# Fitting a nanobody to the strands, loop and helix of a HicA toxin

A binder at this site faces several kinds of chemistry at once. Exposed strands offer backbone hydrogen bonds, a glycine-rich loop has few side chains to grip, and a helix mixes greasy groups with polar ones. The target is a HicA family toxin from a type II toxin-antitoxin system, and the binder is a nanobody.

Target sequence: MGQRLPPVKWKELVKKLQQFGFSGPFIGGRHPYMVKGNLVLTIPNPHKGDIGIVLLLKILKQARINKDEWLNQ

Starting nanobody: QVQLVESGGGSVQAGGSLRLSCAASGKTSSLYLMGWFRQAPGKEREGVAALIPSSGSTYYADSVKGRFTVSLDNAKNTVYLQMNSLKPEDTALYYCAAVEKTSDRDPLSRNINYWGQGTQVTVSA

In silico complex, binder last:
């Protein structure tokens, strides 16, 4: 692998999470969310720009997706 | 502890309407989110609609937006799913689900803590 984890657009994050088996997004309230099994995962939409590295790492940790799996998807 | 009991399922023709109910009992004041999921044979369970009791905020999957409405009767601790303009692809076992509040003000993740037994909706062409 060797590459750093880049920032990602919200729509790209949603699309890739769907590939990891998440259902959604569910939109209506303050922050969108996605679901896998019993896990409800908040996916904040920045509206402008990317989801930054710090938030992305937190989201991937909660989703139990390691960095290598994410980058190879 | 919370228990969820669904009702209101049945068979209708395409274009028809049904109203599902989910009666919650027990420590219902502990609930953050209540909602509906569905599972058709051979498919993964998917979210349909949900609401946050304290704010009234509602959430919908794209496939049902504009046709389904989720609502809450606080006095009865009952969540409804009004399903209009039903299509054969809406045929599924519908489940009520609930998420408990947490001490964290703004957590990135939560768990679905309670599921109902499901109620069948069948939409014929």
């Amino acid at each position: 692998m060797g590459q750093r984890l880049p920032p990602v657009k919200w729509k790209e994050l949603v699309k890739k999470l769907q590939q990891f088996g998440f259902s959604g997004p569910f939109i209506g309230g303050r922050h969108p969310y996605m679901v896998k099994g019993n896990l409800v995962l908040t996916i904040p939409n920045p509206h402008k720009g990317d989801i930054g590295i710090v938030l992305l790492l937190k989201i991937l940790k909660q989703a139990r997706i390691n960095k290598d799996e994410w980058l190879n998807q | 502890q919370v228990q969820l009991v669904e009702s209101g399922g049945g068979s209708v023709q395409a274009g028809g309407s049904l109203r599902l109910s989910c009666a919650a009992s027990g420590k219902t004041s502990s609930l953050y989110l209540m909602g509906w999921f569905r599972q058709a044979p051979g498919k993964e369970r998917e979210g349909v609609a949900a609401l946050i009791p304290s704010s009234g905020s509602t959430y919908y999957a794209d496939s049902v937006k504009g046709r389904f409405t989720v609502s809450l009767d606080n006095a009865k601790n009952t969540v409804y799913l009004q399903m209009n303009s039903l299509k054969p692809e809406d045929t599924a076992l519908y489940y009520c689900a609930a998420v408990e509040k947490t001490s964290d003000r703004d957590p990135l993740s939560r768990n679905i803590n309670y599921w109902g037994q499901g109620t069948q909706v069948t939409v014929s062409a």

Numbering is sequential along each chain rather than following an antibody scheme. All structures and binding changes here come from computer prediction, with nothing measured at the bench.

At the start, the nanobody's CDR2 loop lies against the target's glycine-rich loop, while CDR3 runs along a strand and reaches the helix. Each variant edits the working design, the best nanobody so far, and is compared with it.

## Asn111Glu and Asn113Thr

Both edits fall in CDR3. Asn111 grazes the target's Asn38 and Leu39, and Asn113 has no stable contact. Predicted binding is essentially unchanged, so the working design stays. Glu111 only brushes Asn38 and Thr113 finds no steady partner, suggesting that both positions are peripheral.

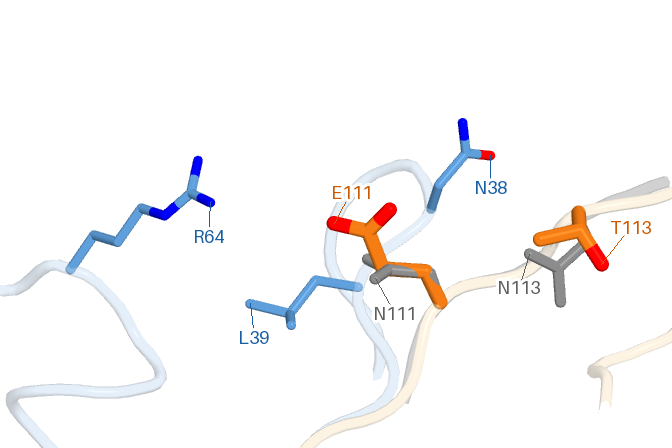
Asn111Glu and Asn113Thr with target Asn38, Leu39 and Arg64, showing old side chains in gray, new ones in orange and target residues in blue. Throughout, dashed lines are the polar contacts of just the one model drawn; the text follows the consensus of the predictions, so the two can differ.

## Leu108Phe and Ile112Tyr

In CDR3, Leu108 packs against the target's Leu55, Lys58, Ile59 and Gln62, and Ile112 against Asn38 and Val40. Their backbones hydrogen-bond to target Thr42 and Asn38, respectively. Making both aromatic is predicted to diminish binding sharply. The variant cannot be placed reliably, perhaps because one or both rings fit poorly.

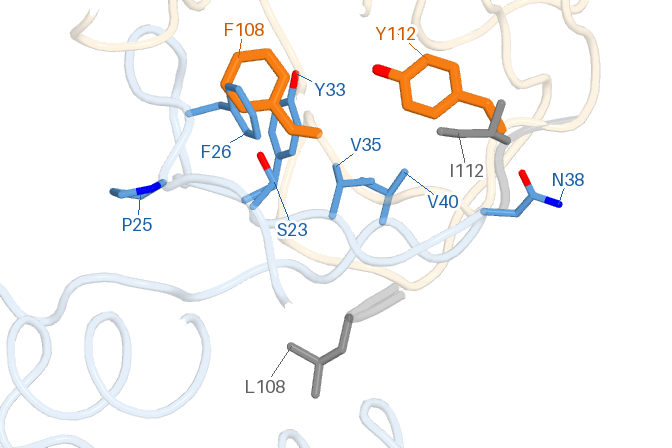
Leu108Phe and Ile112Tyr laid onto the earlier design's pose, with target Tyr33, Val35, Asn38 and Val40.

## Ser57Asp

Ser57, in CDR2, makes only glancing contact with the target's Gly29. The aspartate variant is expected to be a stronger binder and becomes the working design. Asp57 packs against Gly29 and hydrogen-bonds to the backbone of target Arg30. A carboxylate probably suits this loop because it can accept a bond from an exposed backbone NH beside a positive side chain.

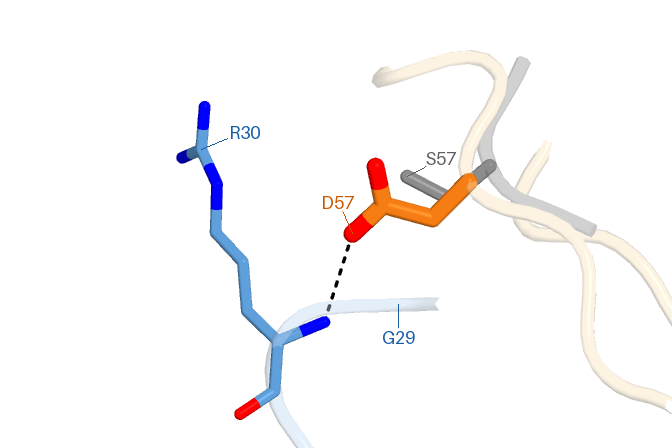
Ser57Asp with target Gly29 and Arg30.

## Ser109Lys

Ser109, in CDR3, rests on the target's Gln62 and hydrogen-bonds to it. Lysine makes little difference to predicted binding and is not kept. It loses that bond but packs against target Leu39 and Gln62, while binder Leu108 slips off Leu55. The added packing may offset these losses and the positive charge now close to target Arg64.

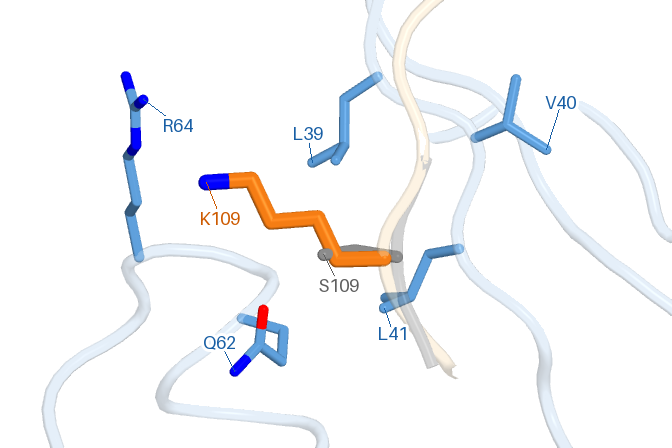
Ser109Lys with target Leu39, Gln62 and Arg64.

## Leu108Ser and Asn111His

In the working design, Leu108 sits against the target's Pro44, Leu55, Lys58 and Ile59, while Asn111 skims Asn38 and Leu39. The calculation heavily disfavors this pair, and no dependable binding pose emerges. Losing leucine's hydrophobic bulk is the likelier cause, though the histidine could contribute.

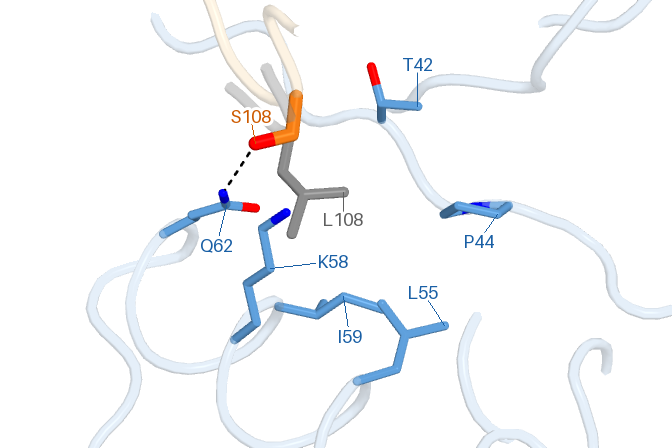
Leu108Ser with target Pro44, Leu55, Lys58 and Ile59.

## Ser109Thr

This edit adds a methyl group to the serine that hydrogen-bonds to target Gln62. The result is a poorer predicted binder. Thr109 packs on Leu39 and Gln62 without making the bond. Binder Leu108 trades target Pro44 and Leu55 for Leu41 and adds a backbone bond to Thr42, and binder Gly47 gains one to target Ser23. Branching so near the backbone may nudge CDR3 out of its preferred position.

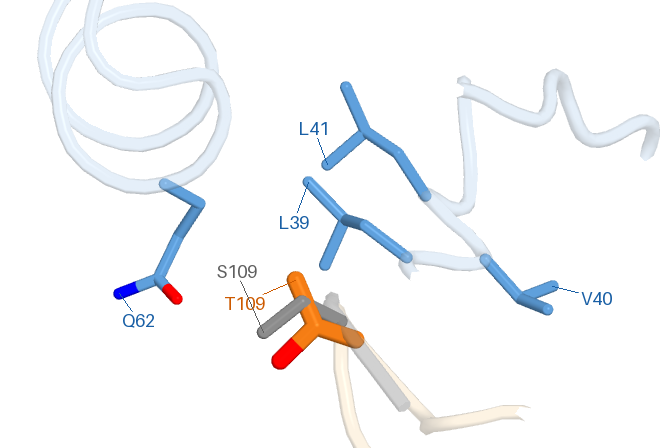
Ser109Thr with target Leu39, Leu41 and Gln62.

## Ser109Tyr

The same serine beside target Gln62 now becomes an aromatic residue. A much weaker binder is expected. Tyr109 touches Leu39 and Gln62 and lacks the hydrogen bond, just as the tolerated lysine does, so the contacts alone don't explain the drop. A rigid ring may be harder to accommodate than a flexible chain.

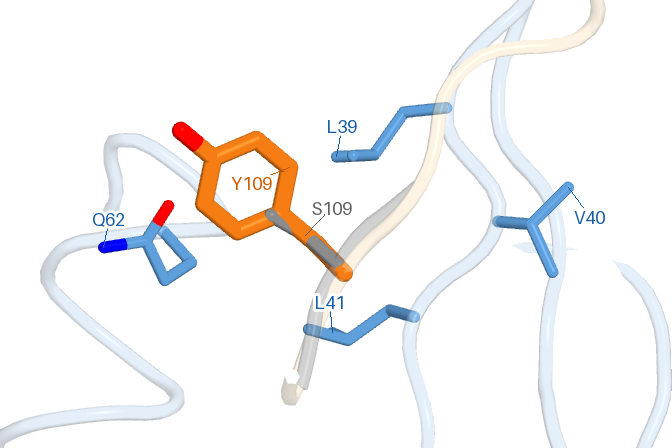
Ser109Tyr with target Leu39, Val40 and Gln62.

## Tyr32Lys and Ile112Val

Tyr32, in CDR1, lightly touches the target's His31, and Ile112 lies on Asn38 and Val40. Together the edits are predicted to diminish binding greatly, leaving the nanobody's placement uncertain. Valine may be too short to preserve isoleucine's packing, but its effect cannot be separated from that of the new CDR1 charge.

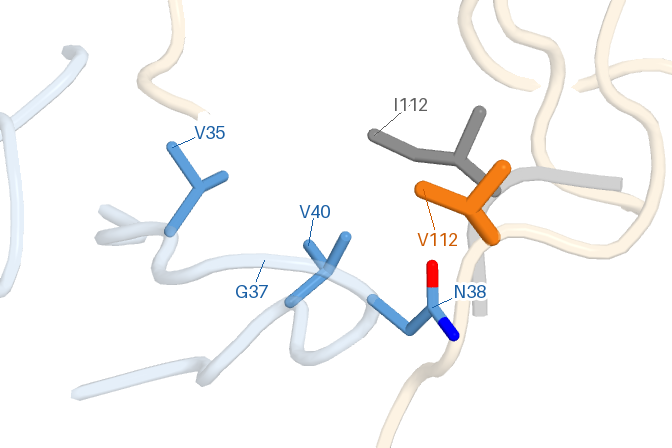
Ile112Val with target Val35, Asn38 and Val40.

## Asp106Leu and Ile112Ser

Asp106, in CDR3, has no lasting target contact, whereas Ile112 covers target Asn38 and Val40. This variant is a far poorer predicted binder, with no trustworthy pose. Serine offers little hydrophobic surface for Val40, a plausible cause, although removing the aspartate could also reshape the loop.

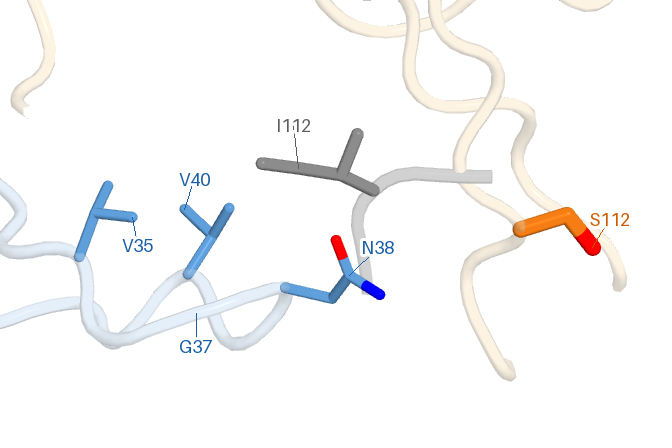
Ile112Ser laid onto the earlier design's pose, with target Val35, Asn38 and Val40.

## Leu108Thr and Asn111Met

Leu108 spans the target's Pro44, Leu55, Lys58 and Ile59, and Asn111 sits loosely by Asn38 and Leu39. The pair is disfavored by the calculation. Thr108 keeps the backbone bond with target Thr42 but packs only on Lys58, while Met111 settles against Asn38 and Leu39. The methionine's gain apparently cannot repay the hydrophobic contact that threonine gives up.

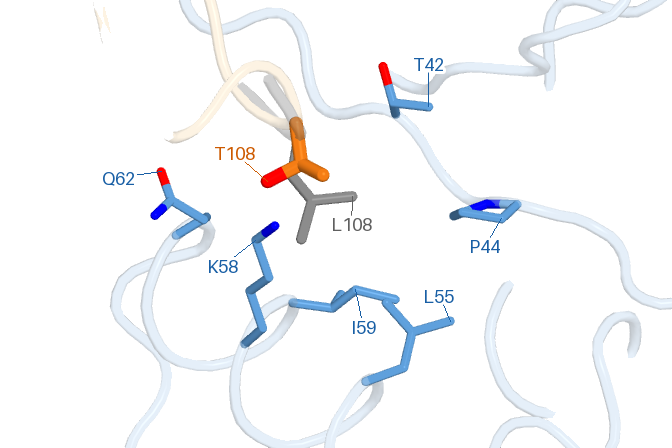
Leu108Thr with target Thr42, Pro44, Leu55, Lys58 and Ile59.

## Leu108Phe

Here phenylalanine alone replaces the leucine lodged against target Pro44 and the helix. Binding is predicted to diminish substantially. Phe108 retains the backbone bond with Thr42 and packs on Thr42, Pro44 and Lys58, but loses Leu55 and Ile59. Hydrophobicity seems insufficient here, since a flat ring misses helix contacts that leucine's branched tip makes.

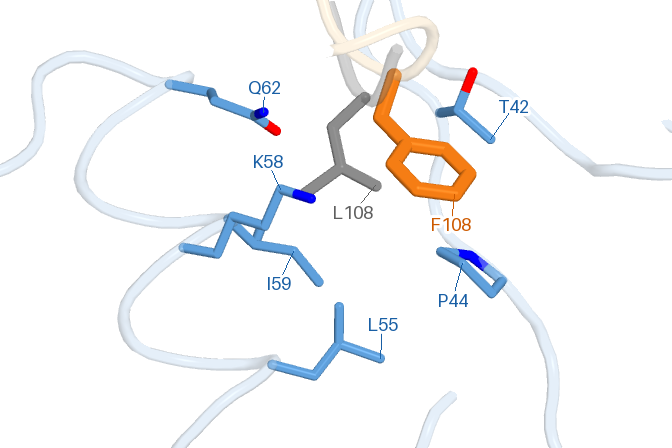
Leu108Phe with target Thr42, Pro44, Leu55, Lys58 and Ile59.

## Asp57Asn and Tyr59Leu

In CDR2, Asp57 touches target Gly29 and bonds to the Arg30 backbone. Tyr59 lies across the target's Phe26, Ile27, Gly29, His31 and Tyr33, hydrogen-bonding to the backbones of Arg30 and His31. The variant is expected to be a much weaker binder.

Asn57 keeps only the Gly29 contact, and Leu59 only Phe26, Ile27 and Tyr33. The backbone bonds from binder Thr58 to Gly29 and binder Tyr60 to Ile27 also vanish. The edits jointly seem to unfasten CDR2 from the loop.

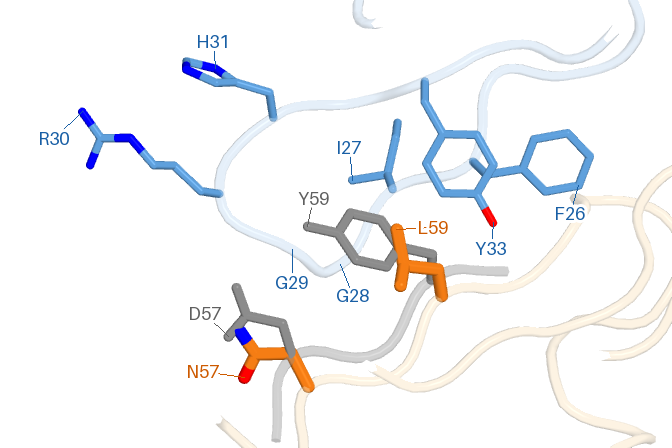
Asp57Asn and Tyr59Leu with the target loop from Phe26 to His31, and Tyr33.

## Leu33Ile and Ile112Arg

The nanobody's Leu33, in CDR1, brushes the target's Tyr33, and Ile112 rests on target Asn38 and Val40. The calculation strongly disfavors the combination and settles on no clear binding arrangement. A long, charged arginine is probably a poor match for Val40, though the CDR1 edit may share responsibility.

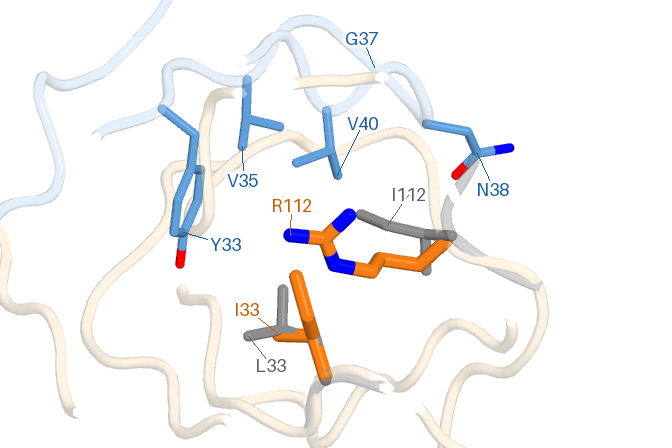
Leu33Ile and Ile112Arg laid onto the earlier design's pose, with target Tyr33, Asn38 and Val40.

## Pro107Ala and Asn111Gln

Both CDR3 residues make only faint contacts, Pro107 with target Thr42 and Asn111 with Asn38 and Leu39. These edits are predicted to boost binding, and both enter the working design.

Ala107 grazes target Gln62, and Gln111 stays lightly against Asn38 and Leu39. Elsewhere, binder Leu33 packs on target Tyr33, binder Tyr59 reaches Pro32, and the backbone of binder Asp106 bonds to Lys58, although Leu108 loses Leu55. Removing proline's constraint may let CDR3 resettle, but neither edit is tested alone.

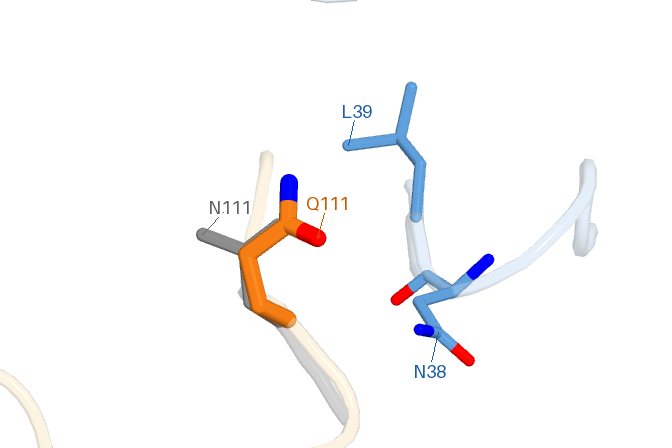
Asn111Gln with target Asn38 and Leu39.

## Leu108Ser and Ile112Val

Leu108 now packs on the target's Thr42, Pro44, Lys58 and Ile59, with backbone bonds to Thr42 and Gln62. Ile112 still meets Asn38 and Val40. A far poorer predicted binder results, and its position on the toxin is unresolved. Shrinking both side chains likely leaves CDR3 with too little hydrophobic contact.

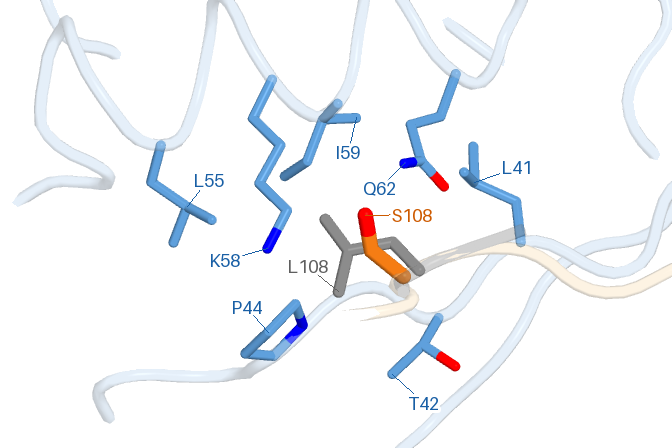
Leu108Ser with target Thr42, Pro44, Lys58, Ile59 and Gln62.

## Tyr59Ile and Ser109Arg

Tyr59 covers the target's loop and Tyr33 and bonds to the His31 backbone, while Ser109 hydrogen-bonds to target Gln62. This pair is expected to make a considerably weaker binder, and no convincing pose is found. Isoleucine lacks tyrosine's broad face and hydroxyl, and arginine may put positive charge near target Arg64. Either could matter.

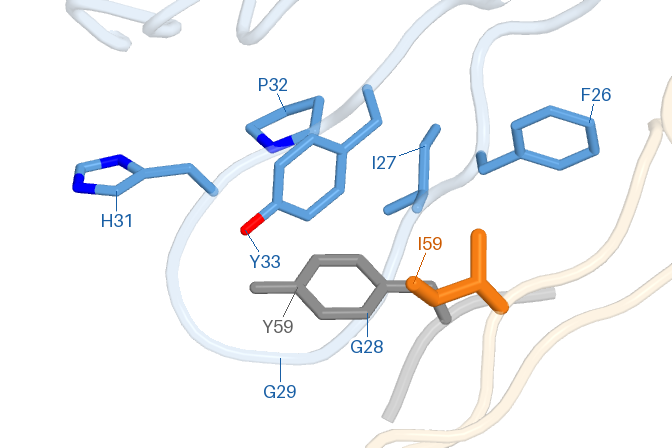
Tyr59Ile with target Phe26, Ile27, Gly29, His31, Pro32 and Tyr33.

## Ile52Asn and Ser109Ala

Ile52, in CDR2, just reaches the target's His31. Ser109 packs against target Gln62 and bonds to it through both backbone and side chain. The calculation favors this variant, which becomes the working design.

Asn52 has no persistent contact, while Ala109 keeps the packing and backbone bond to Gln62. The serine hydroxyl therefore looks dispensable. A compact side chain may suit this spot, but the contacts don't reveal which edit brings the gain.

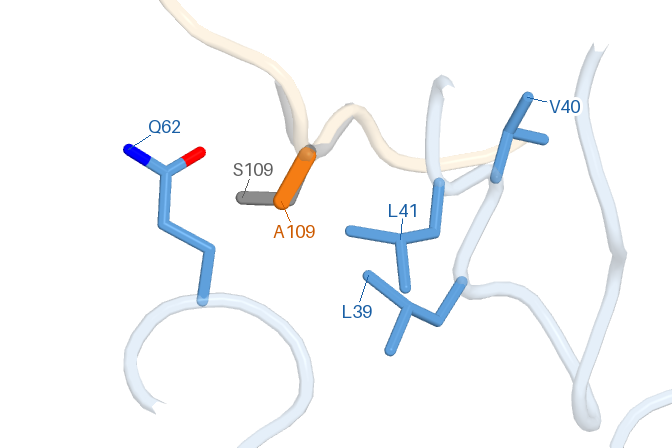
Ser109Ala with target Leu39, Val40 and Gln62.

## Tyr32Gln and Leu108Gln

Tyr32 skims the target's His31 and Thr42, and Leu108 packs on Thr42, Pro44, Lys58 and Ile59. The two glutamines are predicted to diminish binding severely. Gln32 has no steady partner. Gln108 keeps backbone bonds to Thr42 and Gln62 and touches Leu55, Lys58 and Gln62, but leaves Pro44 and Ile59. A polar amide probably suits this greasy patch poorly, though losing the tyrosine may also count.

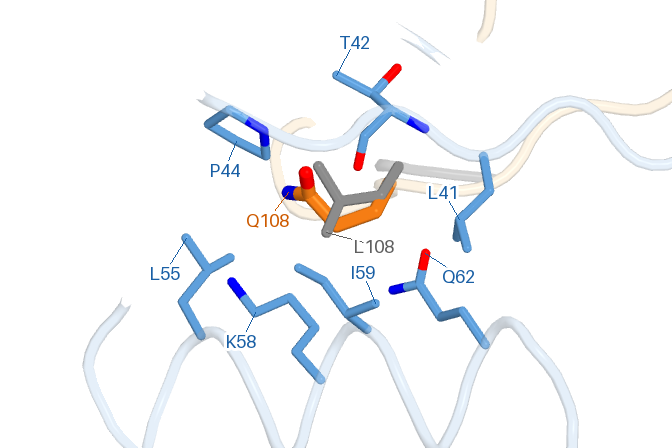
Leu108Gln with target Thr42, Pro44, Leu55, Lys58, Ile59 and Gln62.

## Thr58Ser and Arg110Trp

Both residues bind backbone to backbone, Thr58 in CDR2 with target Gly29 and Arg110 in CDR3 with target Val40. The variant is expected to be a weaker binder and is set aside. Both bonds survive, and binder Leu108 even adds a backbone bond to target Thr42, so the contacts leave this decline unexplained.

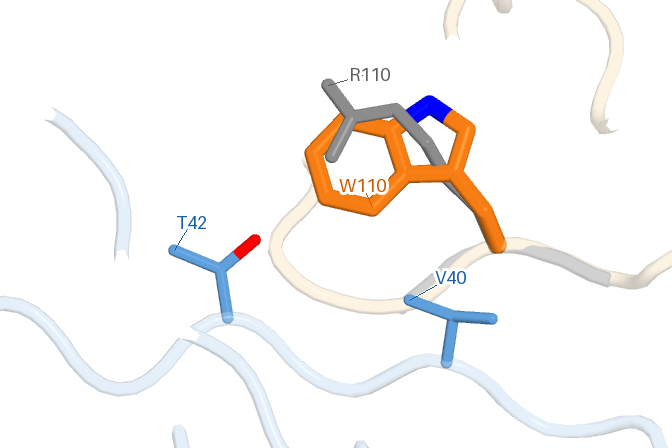
Arg110Trp with target Val40 and Thr42.

## The final design

The best design overall carries Ile52Asn, Ser57Asp, Pro107Ala, Ser109Ala and Asn111Gln. It is a far better predicted binder than the starting nanobody, with a confidently modelled interface in which Asp57 also forms a salt bridge to target Arg30.

Final sequence: QVQLVESGGGSVQAGGSLRLSCAASGKTSSLYLMGWFRQAPGKEREGVAALNPSSGDTYYADSVKGRFTVSLDNAKNTVYLQMNSLKPEDTALYYCAAVEKTSDRDALARQINYWGQGTQVTVSA

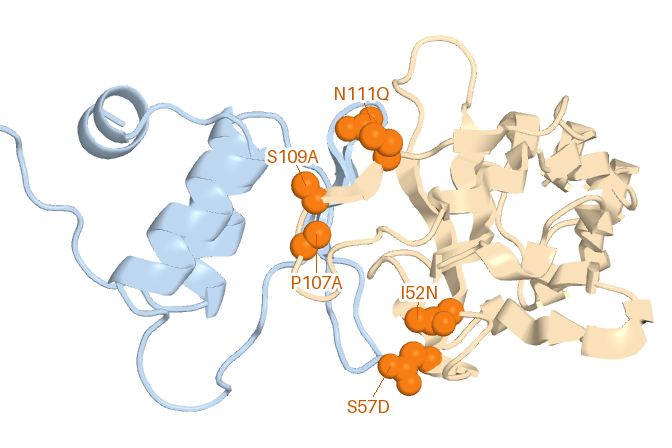
The whole final complex, with the target in pale blue, the nanobody in pale orange and side chains that differ from the start as orange spheres.

## What this target wants from a binder

Along the target's glycine-rich loop, the predictions favor aspartate at binder position 57, pairing with Arg30, and tyrosine at 59, offering a broad ring and a hydrogen bond to the backbone. The aspartate's benefit is seen in isolation, while the case for tyrosine rests on paired edits. Backbone bonds from binder Thr58 and Tyr60 complete this grip.

Along the target's strand, CDR3 makes backbone bonds through positions 108, 110 and 112. The calculations prefer leucine at 108, against target Pro44, Lys58 and Ile59, and every smaller, polar or aromatic replacement appears in a disfavored variant. They also point to isoleucine at 112, over target Val40, although it is never changed alone. Position 109, beside target Gln62, does well with alanine or serine and tolerates lysine, while position 111 appears more permissive. Binder Phe37, Ala61 and Trp115 add framework contacts that remain untested.

The predictions argue for avoiding threonine or tyrosine at 109, aliphatic replacements for Tyr59, and changes to the shape or hydrophobic character of Leu108 and Ile112.